The target is a cupin domain-containing protein from Alicyclobacillus, and the chain used here may be a single domain of it.

Target sequence: MEVQRDTPERHHAKHTHPTHEILLIVSGSITFHLGEDDYVCTSGDRLYLLVNTLHASIAGEKGCLYVISIK

The site is a stretch of the target's beta structure together with the adjoining loops, and the design that sits against it is a 78-residue minibinder.

Starting design: GPPEYYTVDKAFRTQADADRFAERVARRVDELSRASPKGRPAHEYEDLAVYVYLGDGGLYEARVWFRDPALAEEFRQQ

This is the structural model for those sequences.
């Protein structure tokens, strides 16, 4: 389990992970680009990134604090 | 051209039920990965995520994107 703090508008380029990951958004917001759509995640939201799912993200203007659990 | 994605949307009264749906999807992906003829089909299941959130109506919503329409239909029928 890892705590991640993205600063405002921090960008993570398209990438994959060889594991399932569960992201719990604690504060702020972060937009995930998944498939052809963008999803704005805010506090209380969960995002299950399954193994080898291609994703990118950009934190909102207040940044984002979130917790990453690897399964 | 842009890739096609097949979405499945489910709604649940509890967070636990929405999470169990997400875990079922993950388990199915693991099963399919192991059943591959070569045993390493990870790239064939790209762009598969489950987004779980509390909807405006008070239900916990889960949305999943599949590249494979047969897999999407499998979960629509559950």
């Amino acid at each position: 389990m890892e705590v991640q703090r993205d600063t405002p508008e921090r960008h993570h380029a398209k990438h994959t992970h060889p594991t399932h990951e569960i992201l719990l958004i604690v504060s702020g917001s972060i937009t995930f680009h998944l498939g052809e759509d963008d999803y704005v995640c805010t506090s209380g939201d969960r995002l299950y990134l399954l193994v080898n799912t291609l994703h990118a993200s950009i934190a909102g203007e207040k940044g984002c604090l979130y917790v990453i659990s690897i399964k | 051209g842009p890739p096609e994605y097949y979405t499945v949307d489910k709604a649940f009264r509890t967070q636990a039920d929405a999470d169990r749906f997400a875990e079922r999807v993950a388990r199915r992906v693991d099963e399919l990965s192991r059943a591959s003829p070569k045993g390493r089909p990870a790239h064939e299941y790209e762009d598969l995520a489950v987004y779980v959130y509390l909807g405006d109506g008070g239900l916990y919503e889960a949305r999943v994107w599949f590249r494979d329409p047969a897999l999407a239909e499998e979960f629509r029928q559950q």

Every structure and every effect described here is computed, and none has been measured.

In the starting model, the binder's second strand and the loop leading into it run along the target, with binder Leu48, Val50 and Ile52's predecessor Val52 making main-chain hydrogen bonds to target Leu50, Tyr48 and Arg46, respectively. On one side of this pairing, the binder's first helix lies over target His20, Arg46, Tyr48 and Leu50. On the other, binder Tyr51 and Trp65 meet a patch that includes target Leu34, Tyr39 and Cys41.

The first mutant is L59R, under which binding to the target is predicted to be preserved. Binder position 59 lies on the third strand, where neither leucine nor arginine keeps a steady hold on the target. Elsewhere, binder Asp47 comes against target Gly35 and binder Arg63 leaves target Tyr39, with no net effect. The starting design stays.

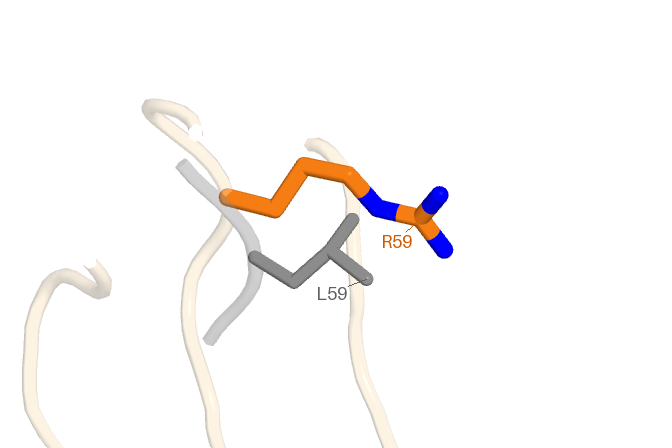
The binder mutation L59R has no target residue near enough to draw; in the close-ups the old side chain is gray, the new one orange and any target residues blue. Throughout, dashed lines are the polar contacts of just the one model drawn; the text goes by what most predictions agree on, which may be fewer bonds.

The D19E mutant is modelled as a far worse binder than the starting design. Asp19, on the binder's first helix, hydrogen-bonds to target Tyr48, and with glutamate there the complex can no longer be placed with confidence. The charge is the same, so the likely problem is reach: an extra methylene would carry the carboxylate past the spot where it meets the tyrosine. Asp19 is kept.

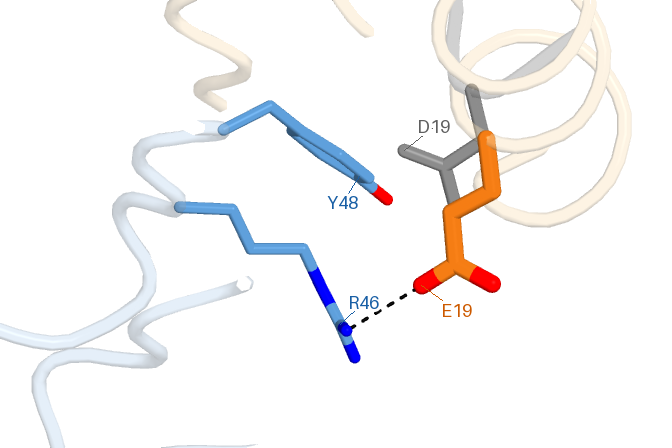
D19E on the binder, with target Arg46 and Tyr48.

Predicted affinity following Y5T turns out about the same. Tyr5, in a loop near the binder's N-terminus, rests against target Gly35, whereas the smaller threonine makes no lasting contact. That touch between loops seems to contribute little, and the mutation is not carried forward.

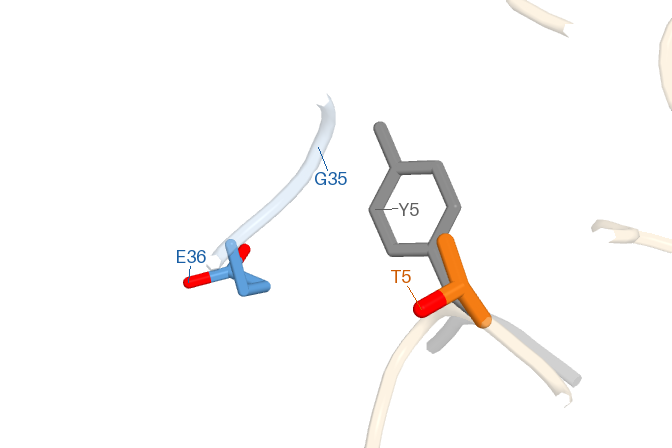
Y5T on the binder, with target Gly35 and Glu36.

Under E23Y, computed binding is impaired. Glu23, on the binder's first helix, only grazes target Tyr48 and Lys71, yet the tyrosine mutant has no reliable docked arrangement. Perhaps the acid offers a useful attraction to the lysine, or perhaps a ring is too bulky beneath the helix; the contacts do not decide between these. Glu23 stays.

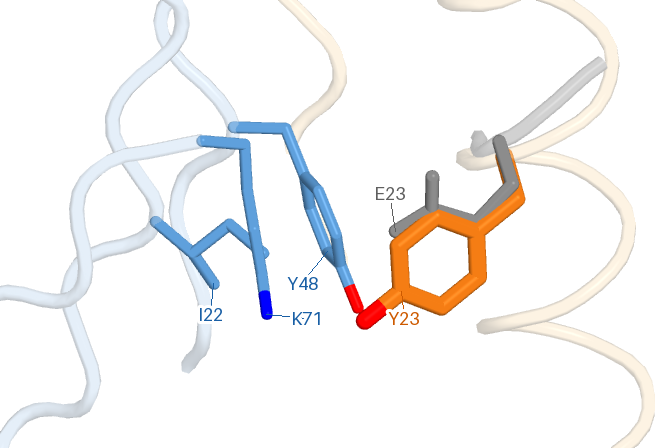
E23Y on the binder, with target Ile22, Tyr48 and Lys71.

The A42Q mutant is expected to bind about as well as the starting design. Position 42 sits in a binder loop and has no persistent partner on the target with either side chain. Binder Tyr51 and Arg63 both lose their packing against target Tyr39, apparently at little cost. The starting design is still the best so far.

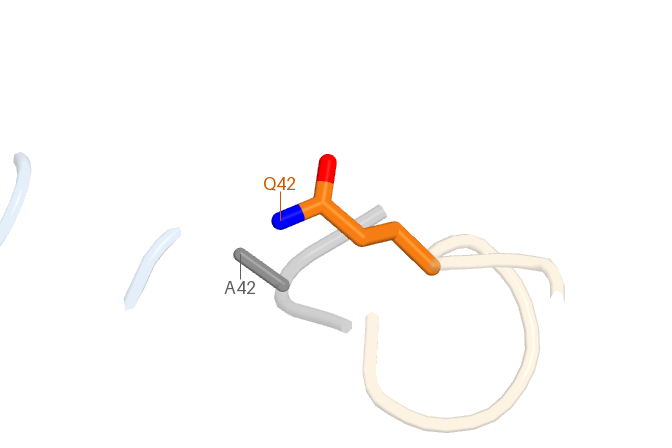
A42Q, with the old binder laid onto the new pose.

Following V52I, predicted affinity is higher. This residue on the binder's second strand makes a main-chain hydrogen bond to target Arg46 and leans on target Tyr48, and isoleucine does both just as valine did. It retains the beta branching that suits a strand, and its extra carbon plausibly fills the space beside the ring more completely. Binder Tyr51 and Arg63 again let go of target Tyr39. This mutant becomes the best design so far.

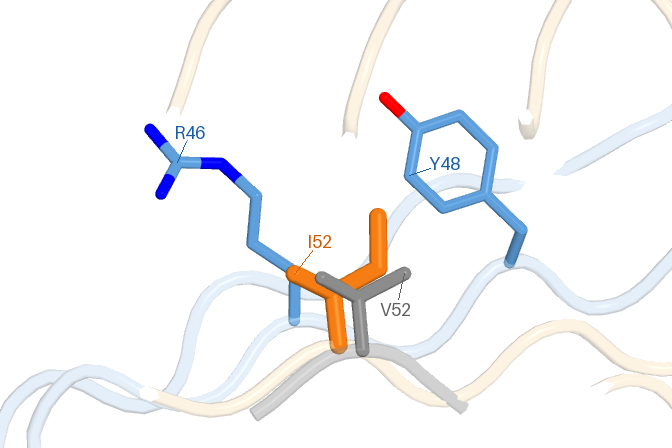
V52I on the binder, with target Arg46 and Tyr48.

With L48F added to that design, binding is predicted to be severely impaired. Binder Leu48, in the loop just before the second strand, pairs its backbone with target Leu50, lies against the same residue, and makes a backbone hydrogen bond to target Thr53. Phenylalanine leaves the model unsure where the binder sits. A large, rigid ring probably cannot fit without prising those backbones apart, and the mutation is dropped.

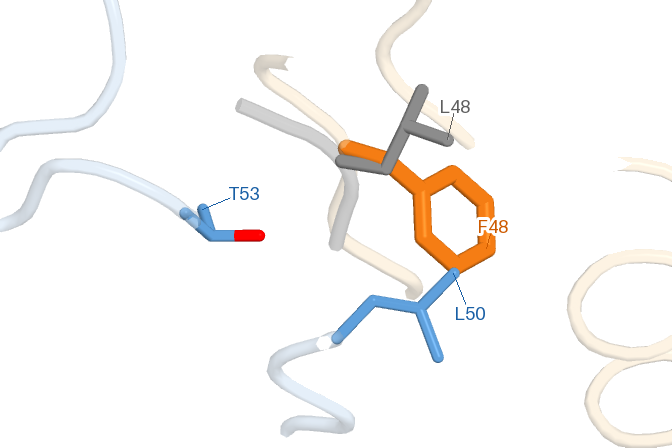
L48F on the binder, with target Leu50 and Thr53.

The D30E mutant is computed to be a much poorer binder than the best design so far. Asp30, further along the binder's first helix, touches target His20 and hydrogen-bonds to it. With glutamate there is no trustworthy complex to inspect. As at position 19, the inference is that the hydrogen bond depends on the length of the side chain as well as its chemistry. Asp30 is kept.

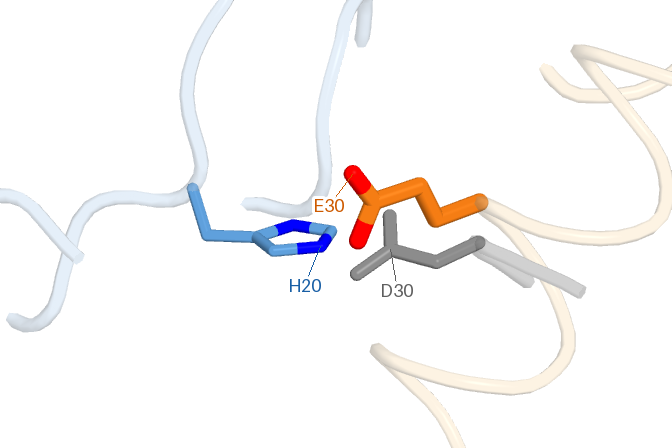
D30E on the binder, with target His20.

Modelled affinity following Y53R turns out higher. Position 53, on the binder's second strand, only brushes target Asp45 as either tyrosine or arginine. A positive charge near that carboxylate could help at a distance, although no salt bridge appears. Binder Ala49 also gains contact with target Leu34, and binder Tyr51 returns to target Tyr39, so the benefit may be partly indirect. Y53R joins V52I in the best design so far.

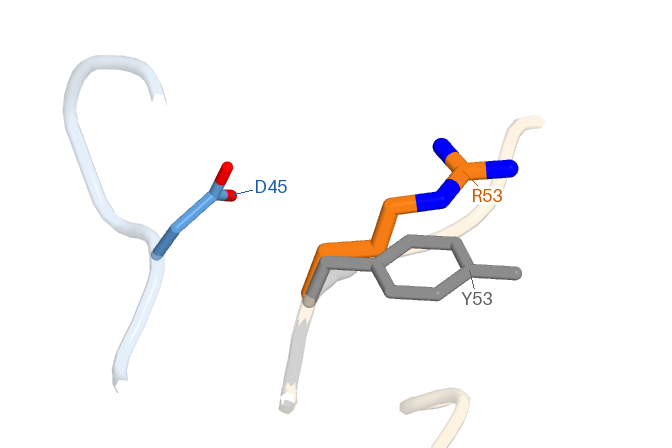
Y53R on the binder, with target Asp45.

Under D47S, predicted binding is preserved. In the binder loop before the second strand, Asp47 lies against target Thr53, while serine makes a backbone hydrogen bond to it. Binder Leu48 shifts its packing from target Leu50 to Thr53, and binder Val25 and Ala49 lose touch with target Leu50 and Leu34, respectively. The gains and losses appear to cancel, and Asp47 stays.

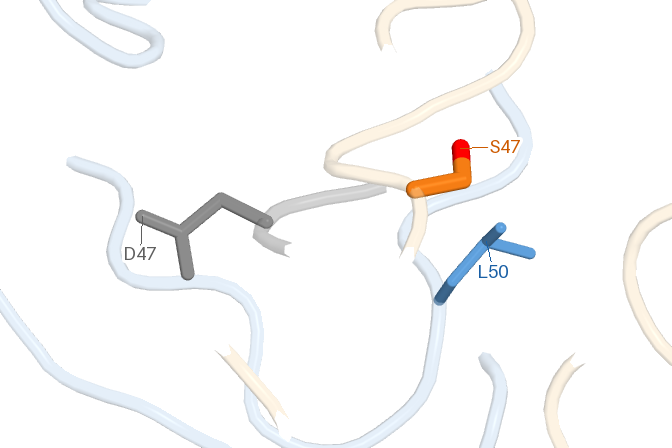
D47S and target Leu50, with the old binder laid onto the new pose.

The P2L mutant is modelled as about as good a binder as the best design so far. Neither proline nor leucine engages the target steadily from this spot at the binder's N-terminus. The contact between binder Ala49 and target Leu34 slips away without an evident penalty. The mutation is not kept.

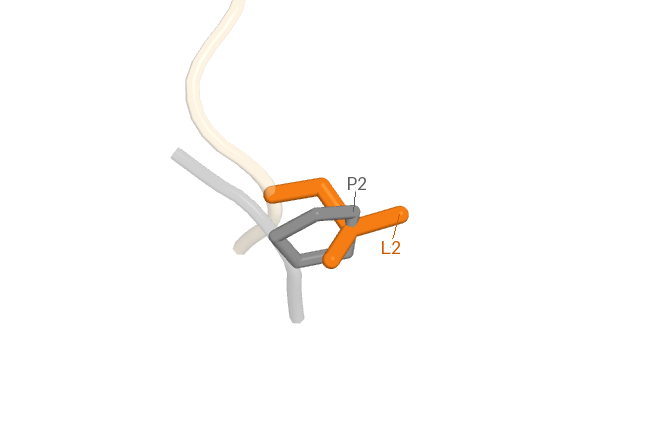
P2L on the binder, with no target residue close enough to draw.

Following L48V, computed affinity is higher. Valine at binder position 48 retains the main-chain pairing and packing with target Leu50, along with the backbone hydrogen bond to target Thr53. The helix contacts adjust: binder Ala26 moves from target His20 to Leu50, which binder Val25 no longer touches. Binder Ala49 also loses target Leu34. Taken with the phenylalanine result, this suggests a tight space where a compact, beta-branched residue lets strand and helix settle around target Leu50. L48V is carried forward with V52I and Y53R.

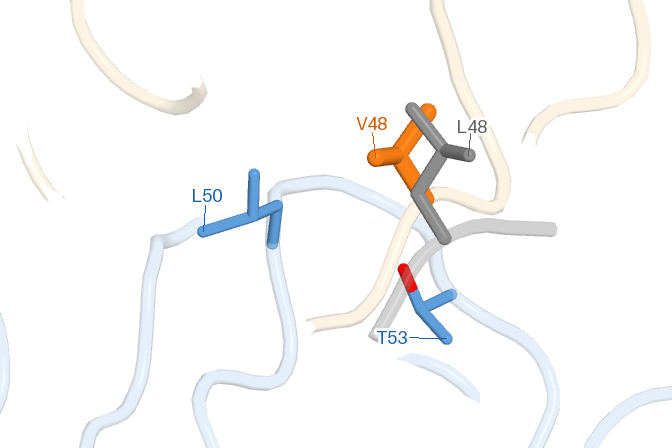
L48V on the binder, with target Leu50 and Thr53.

Binding under A26L is expected to be preserved. From the binder's first helix, Ala26 touches target Leu50; leucine reaches both Leu50 and His20, and binder Val29 now meets Leu50 as well. There is evidently room for a larger aliphatic group here, but the added contact brings no clear predicted benefit. Ala26 stays.

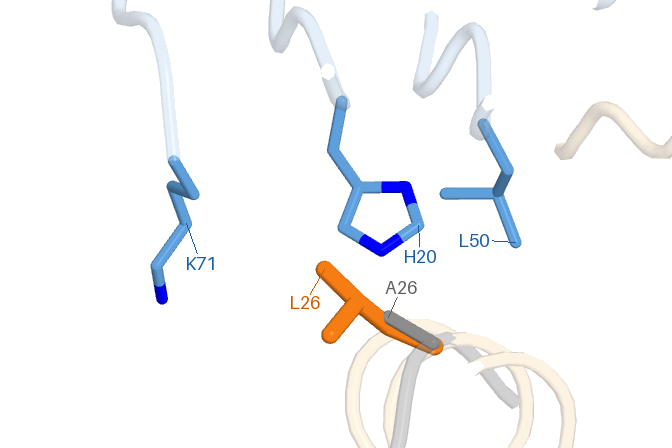
A26L on the binder, with target His20, Leu50 and Lys71.

The Y51L mutant is predicted to bind about as well as the best design so far. Tyr51, on the binder's second strand, lies against target Tyr39, Cys41 and Asp45, and hydrogen-bonds to Asp45 and the backbone of target Val40. Leucine gives up those bonds and nestles among target Tyr39, Cys41 and Leu47, while binder Arg53 closes in on Asp45. Hydrophobic packing may make up for the polar contacts, or those may be worth little in competition with water. Tyr51 is retained.

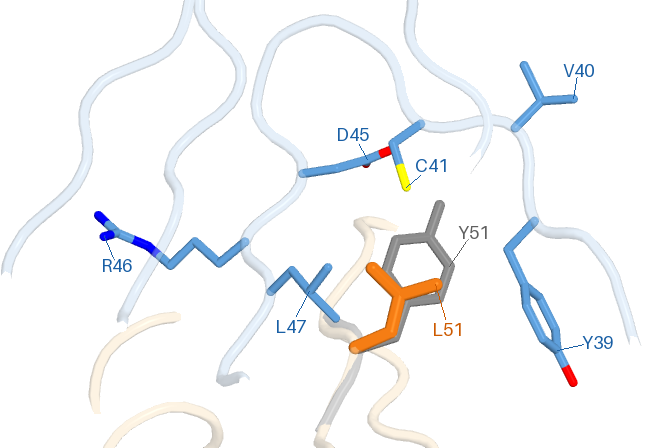
Y51L on the binder, with target Tyr39, Val40, Cys41, Asp45, Arg46 and Leu47.

Modelled affinity following A22R turns out far lower. Ala22, on the binder's first helix, sits against target Tyr48, and arginine still touches that ring. Binder Val29 and Asp47 pick up contacts with target Leu50 and Thr53, but binder Asp19 loses its packing against target Arg46. A long, charged side chain in the space of a methyl group probably displaces the helix, and it may also be repelled by target Lys71 nearby. The mutation is discarded.

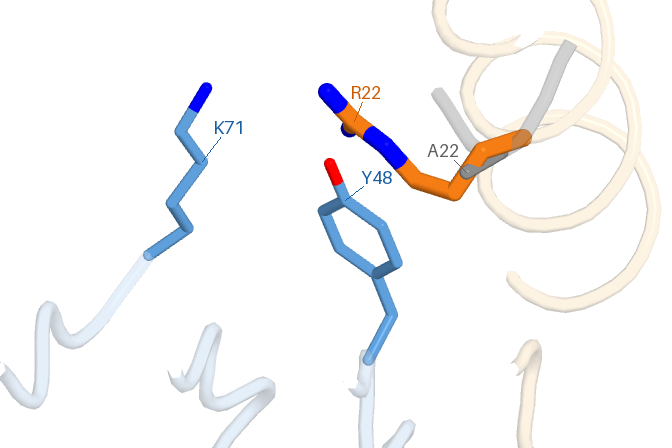
A22R on the binder, with target Tyr48 and Lys71.

Under I52Y, predicted binding is greatly impaired. Tyrosine on the binder's second strand keeps the main-chain bond to target Arg46 and the contact with target Tyr48, and adds packing against Arg46. Binder Val29, Asp47 and Arg53 gain contacts too. However, binder Asp19 loses both its contact with Arg46 and its hydrogen bond to Tyr48, and binder Tyr51 loses its bond to the backbone of target Val40. The space that welcomes the step from valine to isoleucine seems too small for a ring, which probably crowds Asp19 away from its partners. Ile52 stays.

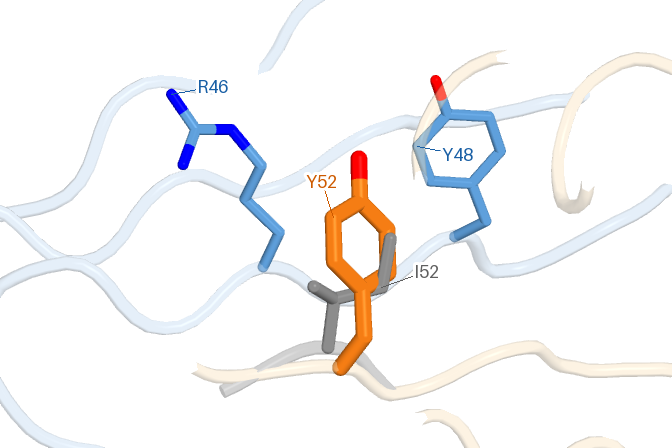
I52Y on the binder, with target Arg46 and Tyr48.

The best design overall carries L48V, V52I and Y53R. It is predicted to bind far better than the starting design, and its interface is modelled with confidence.

Final design: GPPEYYTVDKAFRTQADADRFAERVARRVDELSRASPKGRPAHEYEDVAVYIRLGDGGLYEARVWFRDPALAEEFRQQ

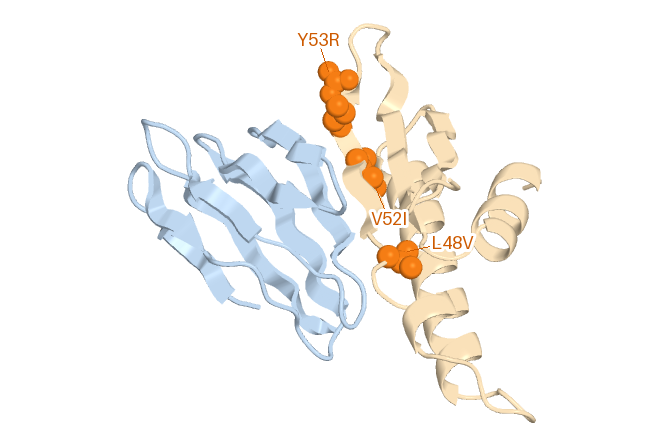
The whole final complex, with the target pale blue, the binder pale orange and the side chains that differ from the start shown as orange spheres.

For this target, the predictions favor a binder whose positions 48, 50 and 52 pair backbone to backbone with target Leu50, Tyr48 and Arg46 and carry modest, beta-branched hydrophobic side chains. Of those tried, valine does best at binder position 48 and isoleucine at 52. On the helix, they favor short acids at 19 and 30: in the final model, Asp19 forms a salt bridge with target Arg46 and a hydrogen bond with target Tyr48, while Asp30 bonds to target His20. Alanine suits binder position 22, and glutamate is preferred to tyrosine at 23.

On the other face of the strand, binder position 51 can cover target Tyr39 and Cys41 with either tyrosine or leucine, alongside binder Trp65, which is untested. Arginine is favored over tyrosine at binder position 53, near target Asp45. The substitutions at binder positions 2, 5, 26, 42, 47 and 59 make little predicted difference. The changes to avoid are aromatic rings at 23, 48 or 52, arginine at 22, and lengthening Asp19 or Asp30 to glutamate, all of which put a larger side chain where the modelled fit already appears close.